Editing a nanobody against a helix-turn-helix transcriptional regulator

The starting design was a 119-residue nanobody (VHH) that sat with all three CDRs against a helix-turn-helix transcriptional regulator from Comamonadaceae. All structures and binding effects described here were computed, not measured.

Target sequence: MERTFSTSEEPTPEERAASSFRMLEAACREAGHFITGDGRVTDEAVAGLLGIAKDTLANWRAEGKGPRHYRIGIKGGRVTYRLDDLARWIESTRDDGPC

Starting design: EVQLQESGGGLVQAGGSLRLSCAASGRTGIPYAMGWFRQAPGKEREFVAEIRWLDGVTYYADSVKGRFTISRDNAKNTVYLQMNSLKPEDTAVYYCAAQQIVKKGYDYWGQGTQVTVSS

Computed backbone of the complex, before any changes:
Amino acid sequence: MERTFSTSEEPTPEERAASSFRMLEAACREAGHFITGDGRVTDEAVAGLLGIAKDTLANWRAEGKGPRHYRIGIKGGRVTYRLDDLARWIESTRDDGPC
Amino acid sequence: EVQLQESGGGLVQAGGSLRLSCAASGRTGIPYAMGWFRQAPGKEREFVAEIRWLDGVTYYADSVKGRFTISRDNAKNTVYLQMNSLKPEDTAVYYCAAQQIVKKGYDYWGQGTQVTVSS
Repeated sequence: MERTFSTSEEPTPEERAASSFRMLEAACREAGHFITGDGRVTDEAVAGLLGIAKDTLANWRAEGKGPRHYRIGIKGGRVTYRLDDLARWIESTRDDGPC
Repeated sequence: EVQLQESGGGLVQAGGSLRLSCAASGRTGIPYAMGWFRQAPGKEREFVAEIRWLDGVTYYADSVKGRFTISRDNAKNTVYLQMNSLKPEDTAVYYCAAQQIVKKGYDYWGQGTQVTVSS
């Protein structure tokens, strides 16, 4: 089966990133997740958005895979994720095929 | 678990229009994409249209381009298929499907709704 893309209306990478960020931001607000001023959320929020358990997300971090994360503080501080990094990771892990 | 419920099918004369709806319930996260497939008697199920959730990008089968439009309602986790200029060869059972972010391929399927286009 072959799917045909509408290349004449394909959004630019910048437009896709902006759209994805807004959709993730809206999903966080709908679920009641706090978003920092610089667009970061907790690992609990990311797990909810992805539909996986928080421990699954933690295992991905330990295995060096999954969305990029940041630790705040020295003594094993809290893990945060940037929504723009999350959007980029989602798109990079998908292969819908150019066909 | 995600459950999908189609509606809007029926009998319509050639040249007419129908609008199909698909509501998703029981969410476990944001879908990556939702789409429509169809299966005519004696044929394999074929792709019709898809919309990606995060960036809104749409894809269409060549056979329906310019006649069918897929859209979504962000607030209701609902996708629509507007079918215009219907032809007898569009007669099929239409299935809604959803692709989850962390899985490849369409993992959730509706029960299907019949569309019959008379000449």

Numbering runs sequentially along each chain, not by an antibody scheme. In CDR1, Ile30 lay against target Ala27 and Leu49, with a backbone hydrogen bond to the latter, and Tyr32 rested on target Ile90 and Arg94. In CDR2, Leu54 nestled among target Ser20, Met23, Leu24 and Ile90, Glu50 formed a salt bridge with target Arg3, and Tyr59 touched target Phe5. The CDR3 backbone hydrogen-bonded to target Arg94, while binder Ile101 and Val102 covered a hydrophobic patch formed by target Leu50, Ile52, Trp60 and Ile90.

1. Asp55Ser/Val102Phe left predicted affinity about where it was. Ser55 still touched target Arg16 but no longer held a negative charge near target Glu91. Phe102 kept the valine's contact with target Trp60 and traded target Ile52 for Trp89. The salt bridge from binder Glu50 to target Arg3 was lost, which may have offset any benefit. The starting design remained the running best.

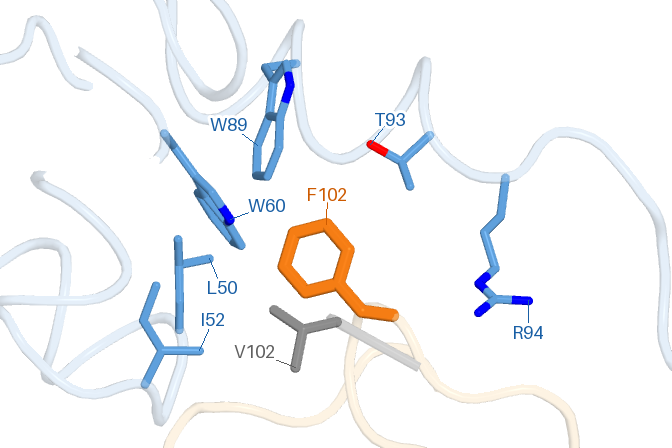
Val102Phe, with the old side chain in gray, the new one in orange and target residues, including Ile52, Trp60 and Trp89, in blue. Throughout, dashed lines are the polar contacts of just the one model drawn; the text follows the consensus of the predictions, so the two can differ.

2. With Ala33Ser/Asp107Gly, predicted affinity rose sharply. Neither position, in CDR1 and CDR3 respectively, made steady contact with the target before or after. Elsewhere, target Glu10 gained a salt bridge from binder Arg52 and a hydrogen bond from binder Tyr59, while hydrogen bonds to target Ser19 and Phe5 disappeared. An indirect effect on loop shape was plausible, though neither edit could be credited alone. Both were carried forward in the new running best.

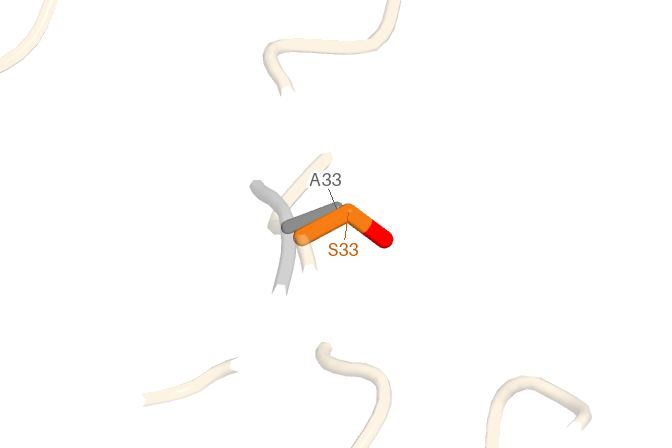
Ala33Ser, with no target residue near enough to be drawn.

3. The Arg52Ser/Leu54Pro variant was predicted to bind far more weakly than the running best and was dropped. It could not be placed reliably on the target. In CDR2, Arg52 had paired with target Glu10, and Leu54 had lain against target Ser20, Met23 and Ile90. Serine cannot form that salt bridge, and proline offers less hydrophobic reach while constraining the backbone, so either edit could have unsettled the loop.

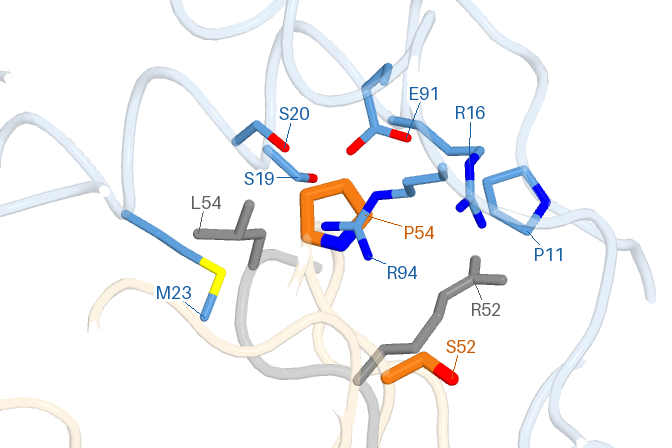
Arg52Ser/Leu54Pro near target Arg16, Ser19, Ser20 and Met23.

4. Ile101Glu/Val102Ile brought a large decrease in predicted affinity and was not kept. No dependable pose emerged. Ile101 in CDR3 had contacted target Leu50 and Ile90, where burying a charged glutamate would probably be costly. Val102Ile, beside target Leu50, Ile52 and Trp60, was chemically milder, but its share of the loss could not be separated.

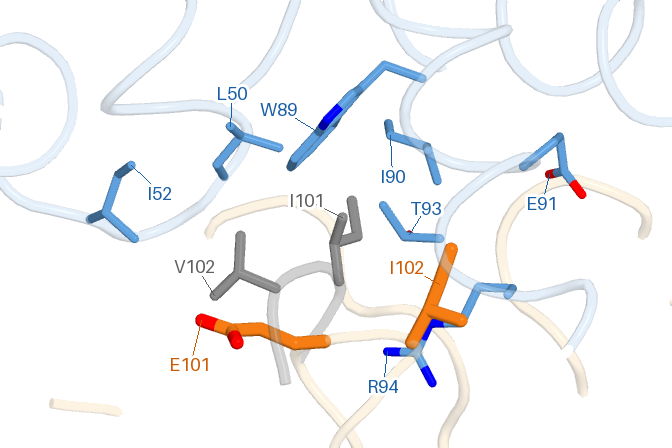
Ile101Glu/Val102Ile laid onto the earlier design's pose, with target Leu50, Ile52, Ile90 and Arg94.

5. Predicted affinity fell steeply with Ile30Ala/Ile101Val, and the running best stood. Ile30 had touched target Leu24, Ala27 and Leu49, and Ile101 had reached target Leu50 and Ile90. Shortening both side chains presumably left these hydrophobic surfaces poorly covered, although the model was too uncertain to show the new contacts.

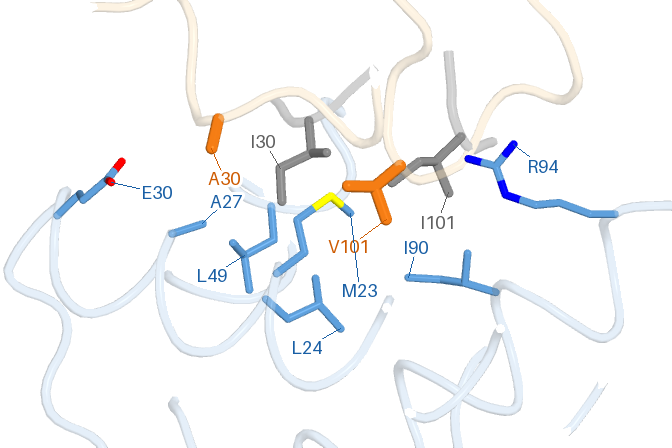
Ile30Ala/Ile101Val with target Leu24, Ala27, Leu49 and Ile90.

6. After Thr28Ser/Ile30Phe, the design was predicted to bind much worse, so both edits were set aside. Thr28 in CDR1 had only grazed target Gly51, and Ser28 made no steady contact. Phe30 kept the contacts with target Ala27 and Leu49, including the backbone bond, but lost target Leu24. Farther away, binder Arg52 switched from target Glu10 to Glu91, and binder Tyr59 lost its bond to target Glu10. The bulkier ring may have altered how the loops settled.

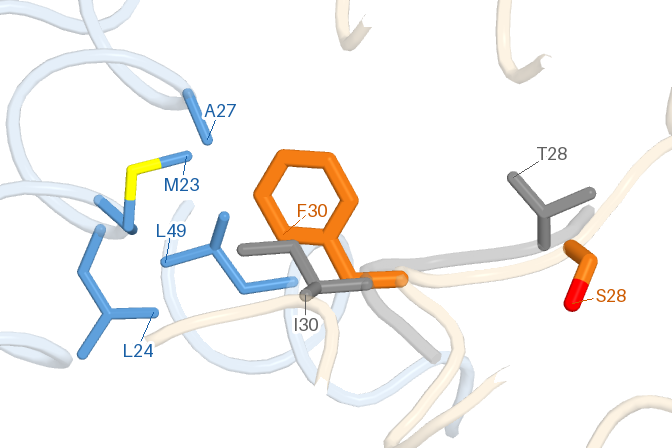
Thr28Ser/Ile30Phe with target Met23, Leu24, Ala27 and Leu49.

7. Arg52Lys/Tyr59Asn decreased predicted affinity greatly and was discarded. Both original CDR2 residues had bonded to target Glu10, and the tyrosine had also leaned on target Phe5. Neither replacement held a steady contact. The pose shifted, binder Val102 left target Leu50, and binder Asp55 came near the like charge of target Glu91. The short asparagine probably could not stand in for the aromatic ring.

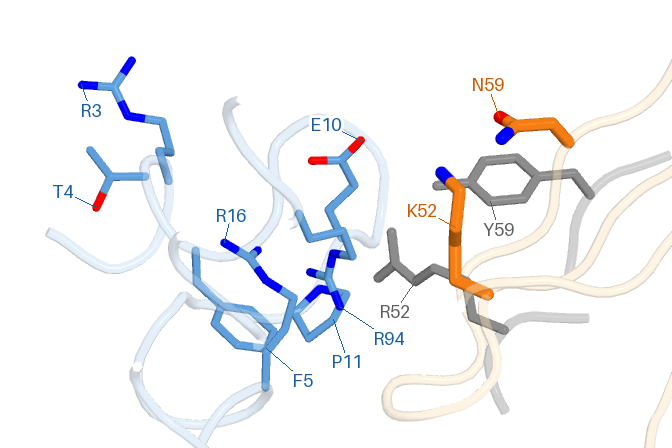
Arg52Lys/Tyr59Asn near target Phe5, Glu10 and Arg16.

8. For Gly29Leu/Tyr59Ile, predicted affinity fell far below that of the running best, which was retained. The variant found no well-defined position on the target. Gly29 in CDR1 had skimmed target residues Gly48 to Gly51, where leucine may not have had room. Ile59 lacked both the ring that had met target Phe5 and the hydroxyl suited to bonding with target Glu10.

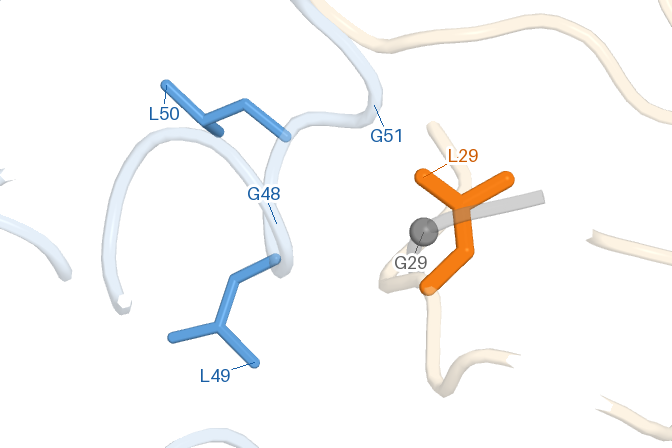
Gly29Leu beside target Gly48, Leu49, Leu50 and Gly51.

9. The Ile30Val/Val102Phe variant was predicted to bind about as tightly as the running best and did not replace it. Val30 preserved the backbone bond to target Leu49 and touched target Met23 instead of Leu24 and Ala27. Phe102 added target Trp89 to the valine's contacts. In a shifted pose, binder Arg27 reached target Gly51, Ile52 and Ala53, but binder Arg52 lost target Glu10 and binder Leu54 lost target Ile90. Gains and losses appeared to cancel.

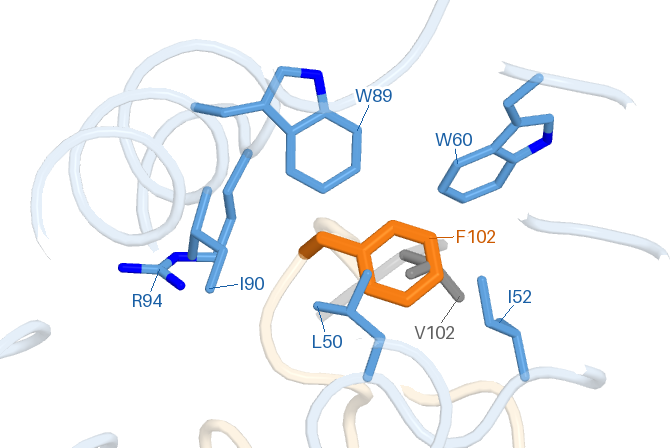
Val102Phe among target Leu50, Ile52, Trp60 and Trp89.

10. Gly29Ser/Arg52Lys increased predicted affinity, and the variant became the running best. Ser29 brushed target Gly48 to Gly51 much as glycine had. Arg52 had paired with target Glu10 while lying near the positive target Arg16, whereas Lys52 paired with target Glu91, possibly easing that repulsion. Binder Leu54 gained backbone hydrogen bonds to target Ser19 and Ser20, although contacts with target Ala27 and Leu50 thinned and binder Tyr59 lost its bond to target Glu10. Since Lys52 was accommodated here, the loss in step 7 more likely came from Tyr59Asn or from that combination.

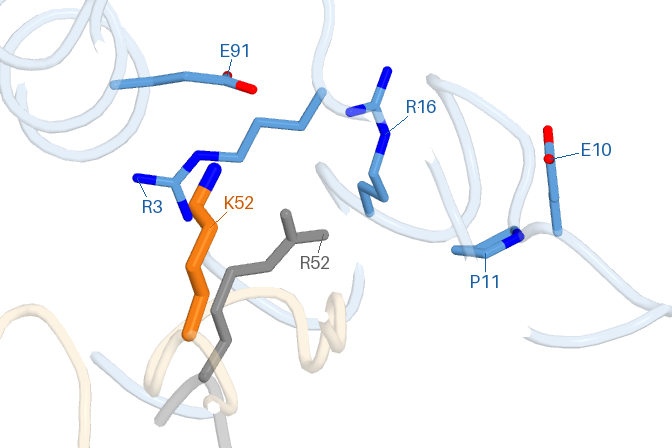
Arg52Lys with target Glu10, Arg16 and Glu91.

11. With Ile30Tyr/Tyr59Gly, the design was predicted to bind far more weakly than the new running best, and it was dropped. No trustworthy pose was found. Ile30 had rested on target Leu49, and Tyr59 had by now settled against target Arg3 and Pro98. Tyrosine may have been too bulky at position 30, as suspected for phenylalanine in step 6, while glycine removed the side chain at 59 altogether.

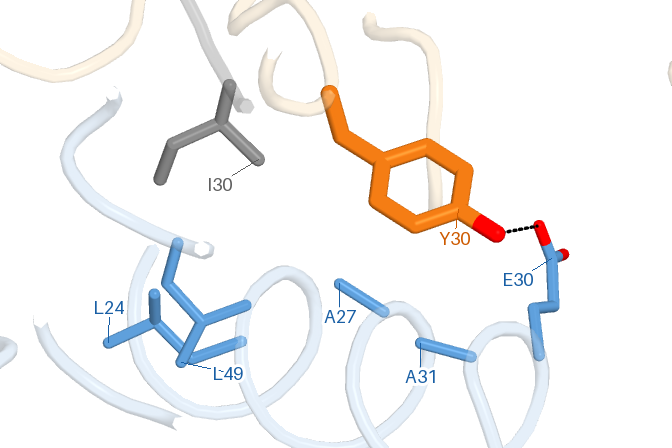
Ile30Tyr near target Leu24, Ala27 and Leu49.

12. Tyr32Asp/Val57Ile lowered predicted affinity by a wide margin and was not adopted. Tyr32 had covered target Ile90 and Arg94, but Asp32 scarcely reached the arginine despite its opposite charge. In CDR2, Ile57 kept target Arg16 and lost the valine's contacts with target Phe5 and Pro11. The pose moved, breaking the binder's salt bridge to target Glu91 and the hydrogen bonds from binder Gln99 and Gln100 to target Arg94. Shape seemed to matter more than charge at position 32.

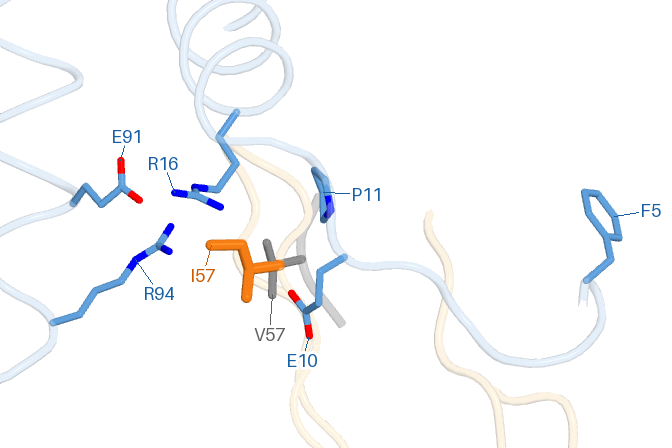
Val57Ile with target Phe5, Pro11 and Arg16.

13. A large fall in predicted affinity followed Ser29Phe/Gln100Tyr, leaving the running best unchanged. The variant's placement was too uncertain to interpret. Phe29 may have crowded target Gly48 to Gly51, as suggested for leucine in step 8. Gln100 in CDR3 had bonded to target Arg94 through its backbone, which tyrosine could in principle also do, so that contact gave no clear explanation.

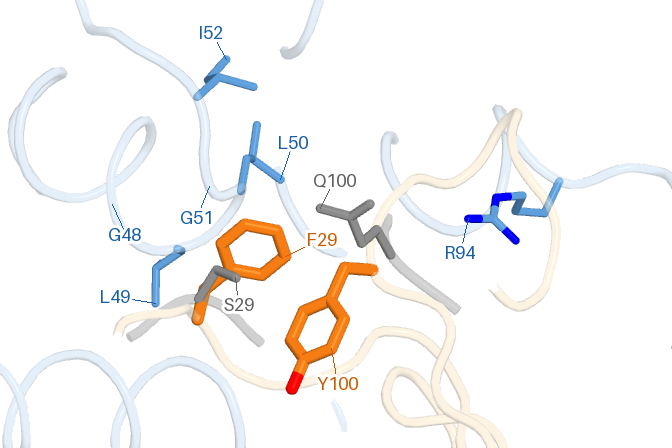
Ser29Phe/Gln100Tyr laid onto the earlier design's pose, with target Gly48 to Ile52 and Arg94.

14. The Gln99Ser/Val102Ile variant was predicted to bind much worse and was set aside. Gln99 in CDR3 had hydrogen-bonded to target Arg94, which the shorter serine only grazed. Ile102 touched target Ile52 as valine had, and the pose shifted. The missing bond was a plausible cause, but Val102Ile had also figured in the loss at step 4 and could not be excluded.

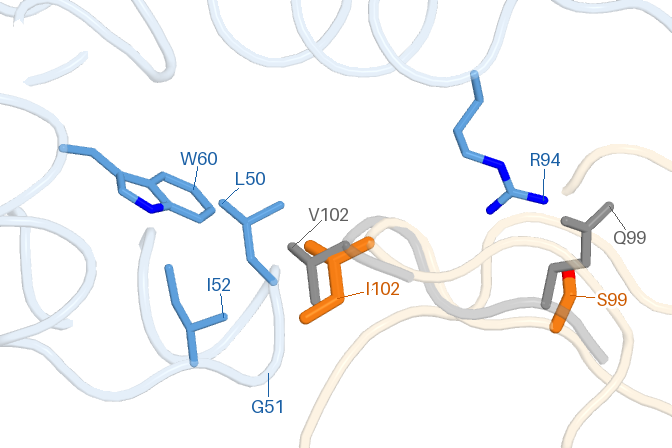
Gln99Ser/Val102Ile near target Ile52, Trp60 and Arg94.

15. Predicted affinity decreased sharply with Tyr32Met/Asp55Asn, and neither edit was kept. Met32 still contacted target Ile90 and Arg94, and Asn55 stayed on target Arg16 while removing the like charge near target Glu91. These local contacts did not explain the result. Losses elsewhere in CDR2 may have contributed: Lys52 gave up its salt bridge to target Glu91, Leu54 its backbone bond to target Ser20, and Val57 its contact with target Arg16.

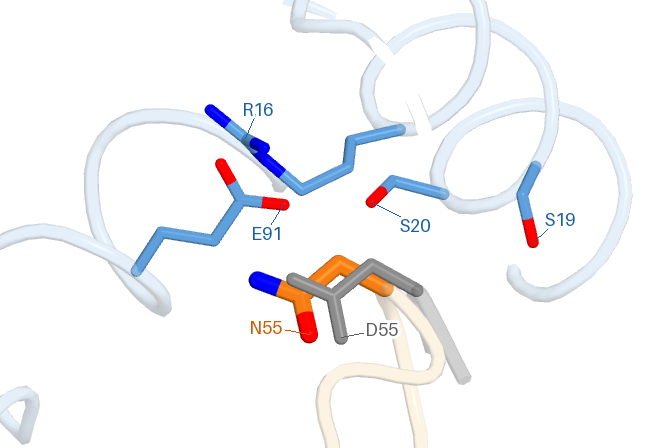
Asp55Asn beside target Arg16, Ser19, Ser20 and Glu91.

16. With Lys52Trp/Gln99Ser, predicted affinity fell steeply, and the running best was retained. The variant gave no reliable pose. Bulky, uncharged tryptophan could not reproduce the lysine's salt bridge with target Glu91, and serine was probably too short to keep the glutamine's hydrogen bond to target Arg94, as in step 14.

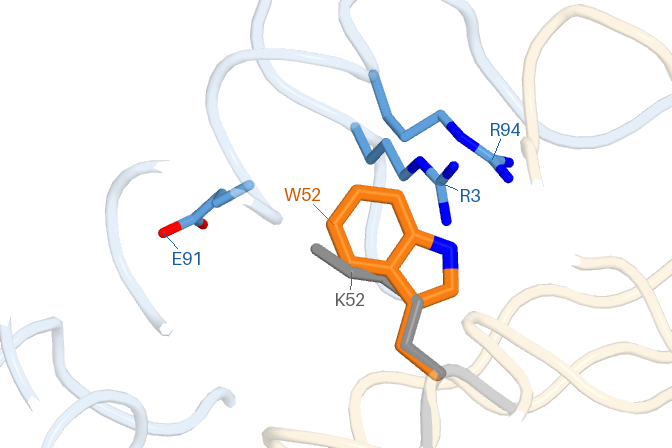
Lys52Trp laid onto the earlier design's pose, with target Arg3, Glu91 and Arg94.

The best design overall came from step 10 and carried Gly29Ser/Ala33Ser/Arg52Lys/Asp107Gly. It was predicted to bind far more tightly than the starting design, and its interface was modelled with moderate confidence.

Final design: EVQLQESGGGLVQAGGSLRLSCAASGRTSIPYSMGWFRQAPGKEREFVAEIKWLDGVTYYADSVKGRFTISRDNAKNTVYLQMNSLKPEDTAVYYCAAQQIVKKGYGYWGQGTQVTVSS

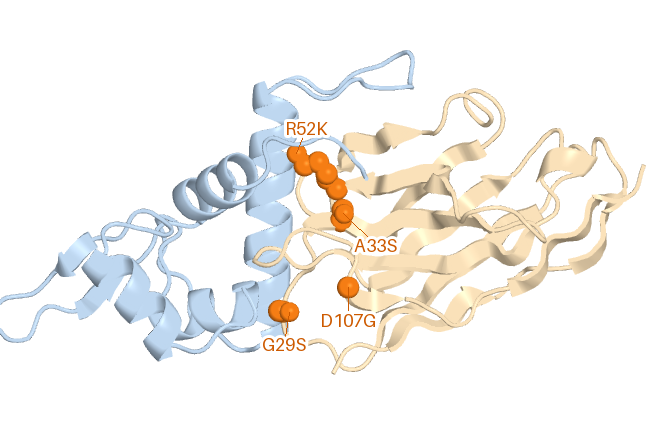
The whole final complex, with the target in pale blue, the binder in pale orange and the side chains that differ from the start as orange spheres.

Because edits always came in pairs, the preferences at single positions remained inferences. The predictions favored a binder that covered the target's hydrophobic surface around Leu24, Leu49, Leu50 and Ile90, using Ile30 (or possibly valine), Leu54 and Ile101 from its three CDRs. They also favored holding target Arg94 with binder Tyr32, Gln99 and the CDR3 backbone. In CDR2, they favored a positive side chain at 52 within reach of a target glutamate, and tyrosine at 59 against the target's N-terminal loop. Small residues suited binder position 29, and the binder's Ser33/Gly107 pair helped without steady target contact.

Phenylalanine at binder position 102 appeared tolerated without a net gain, whereas isoleucine there occurred only in variants predicted to bind much worse. Removing the charge of binder Asp55 brought no predicted gain in either pairing. The predictions argued against bulky side chains at binder position 29, aromatic residues or alanine at 30, proline at 54, and a charged or shortened side chain at 101. They also argued against giving up either tyrosine at 32 and 59, the positive charge at 52 or the reach of Gln99.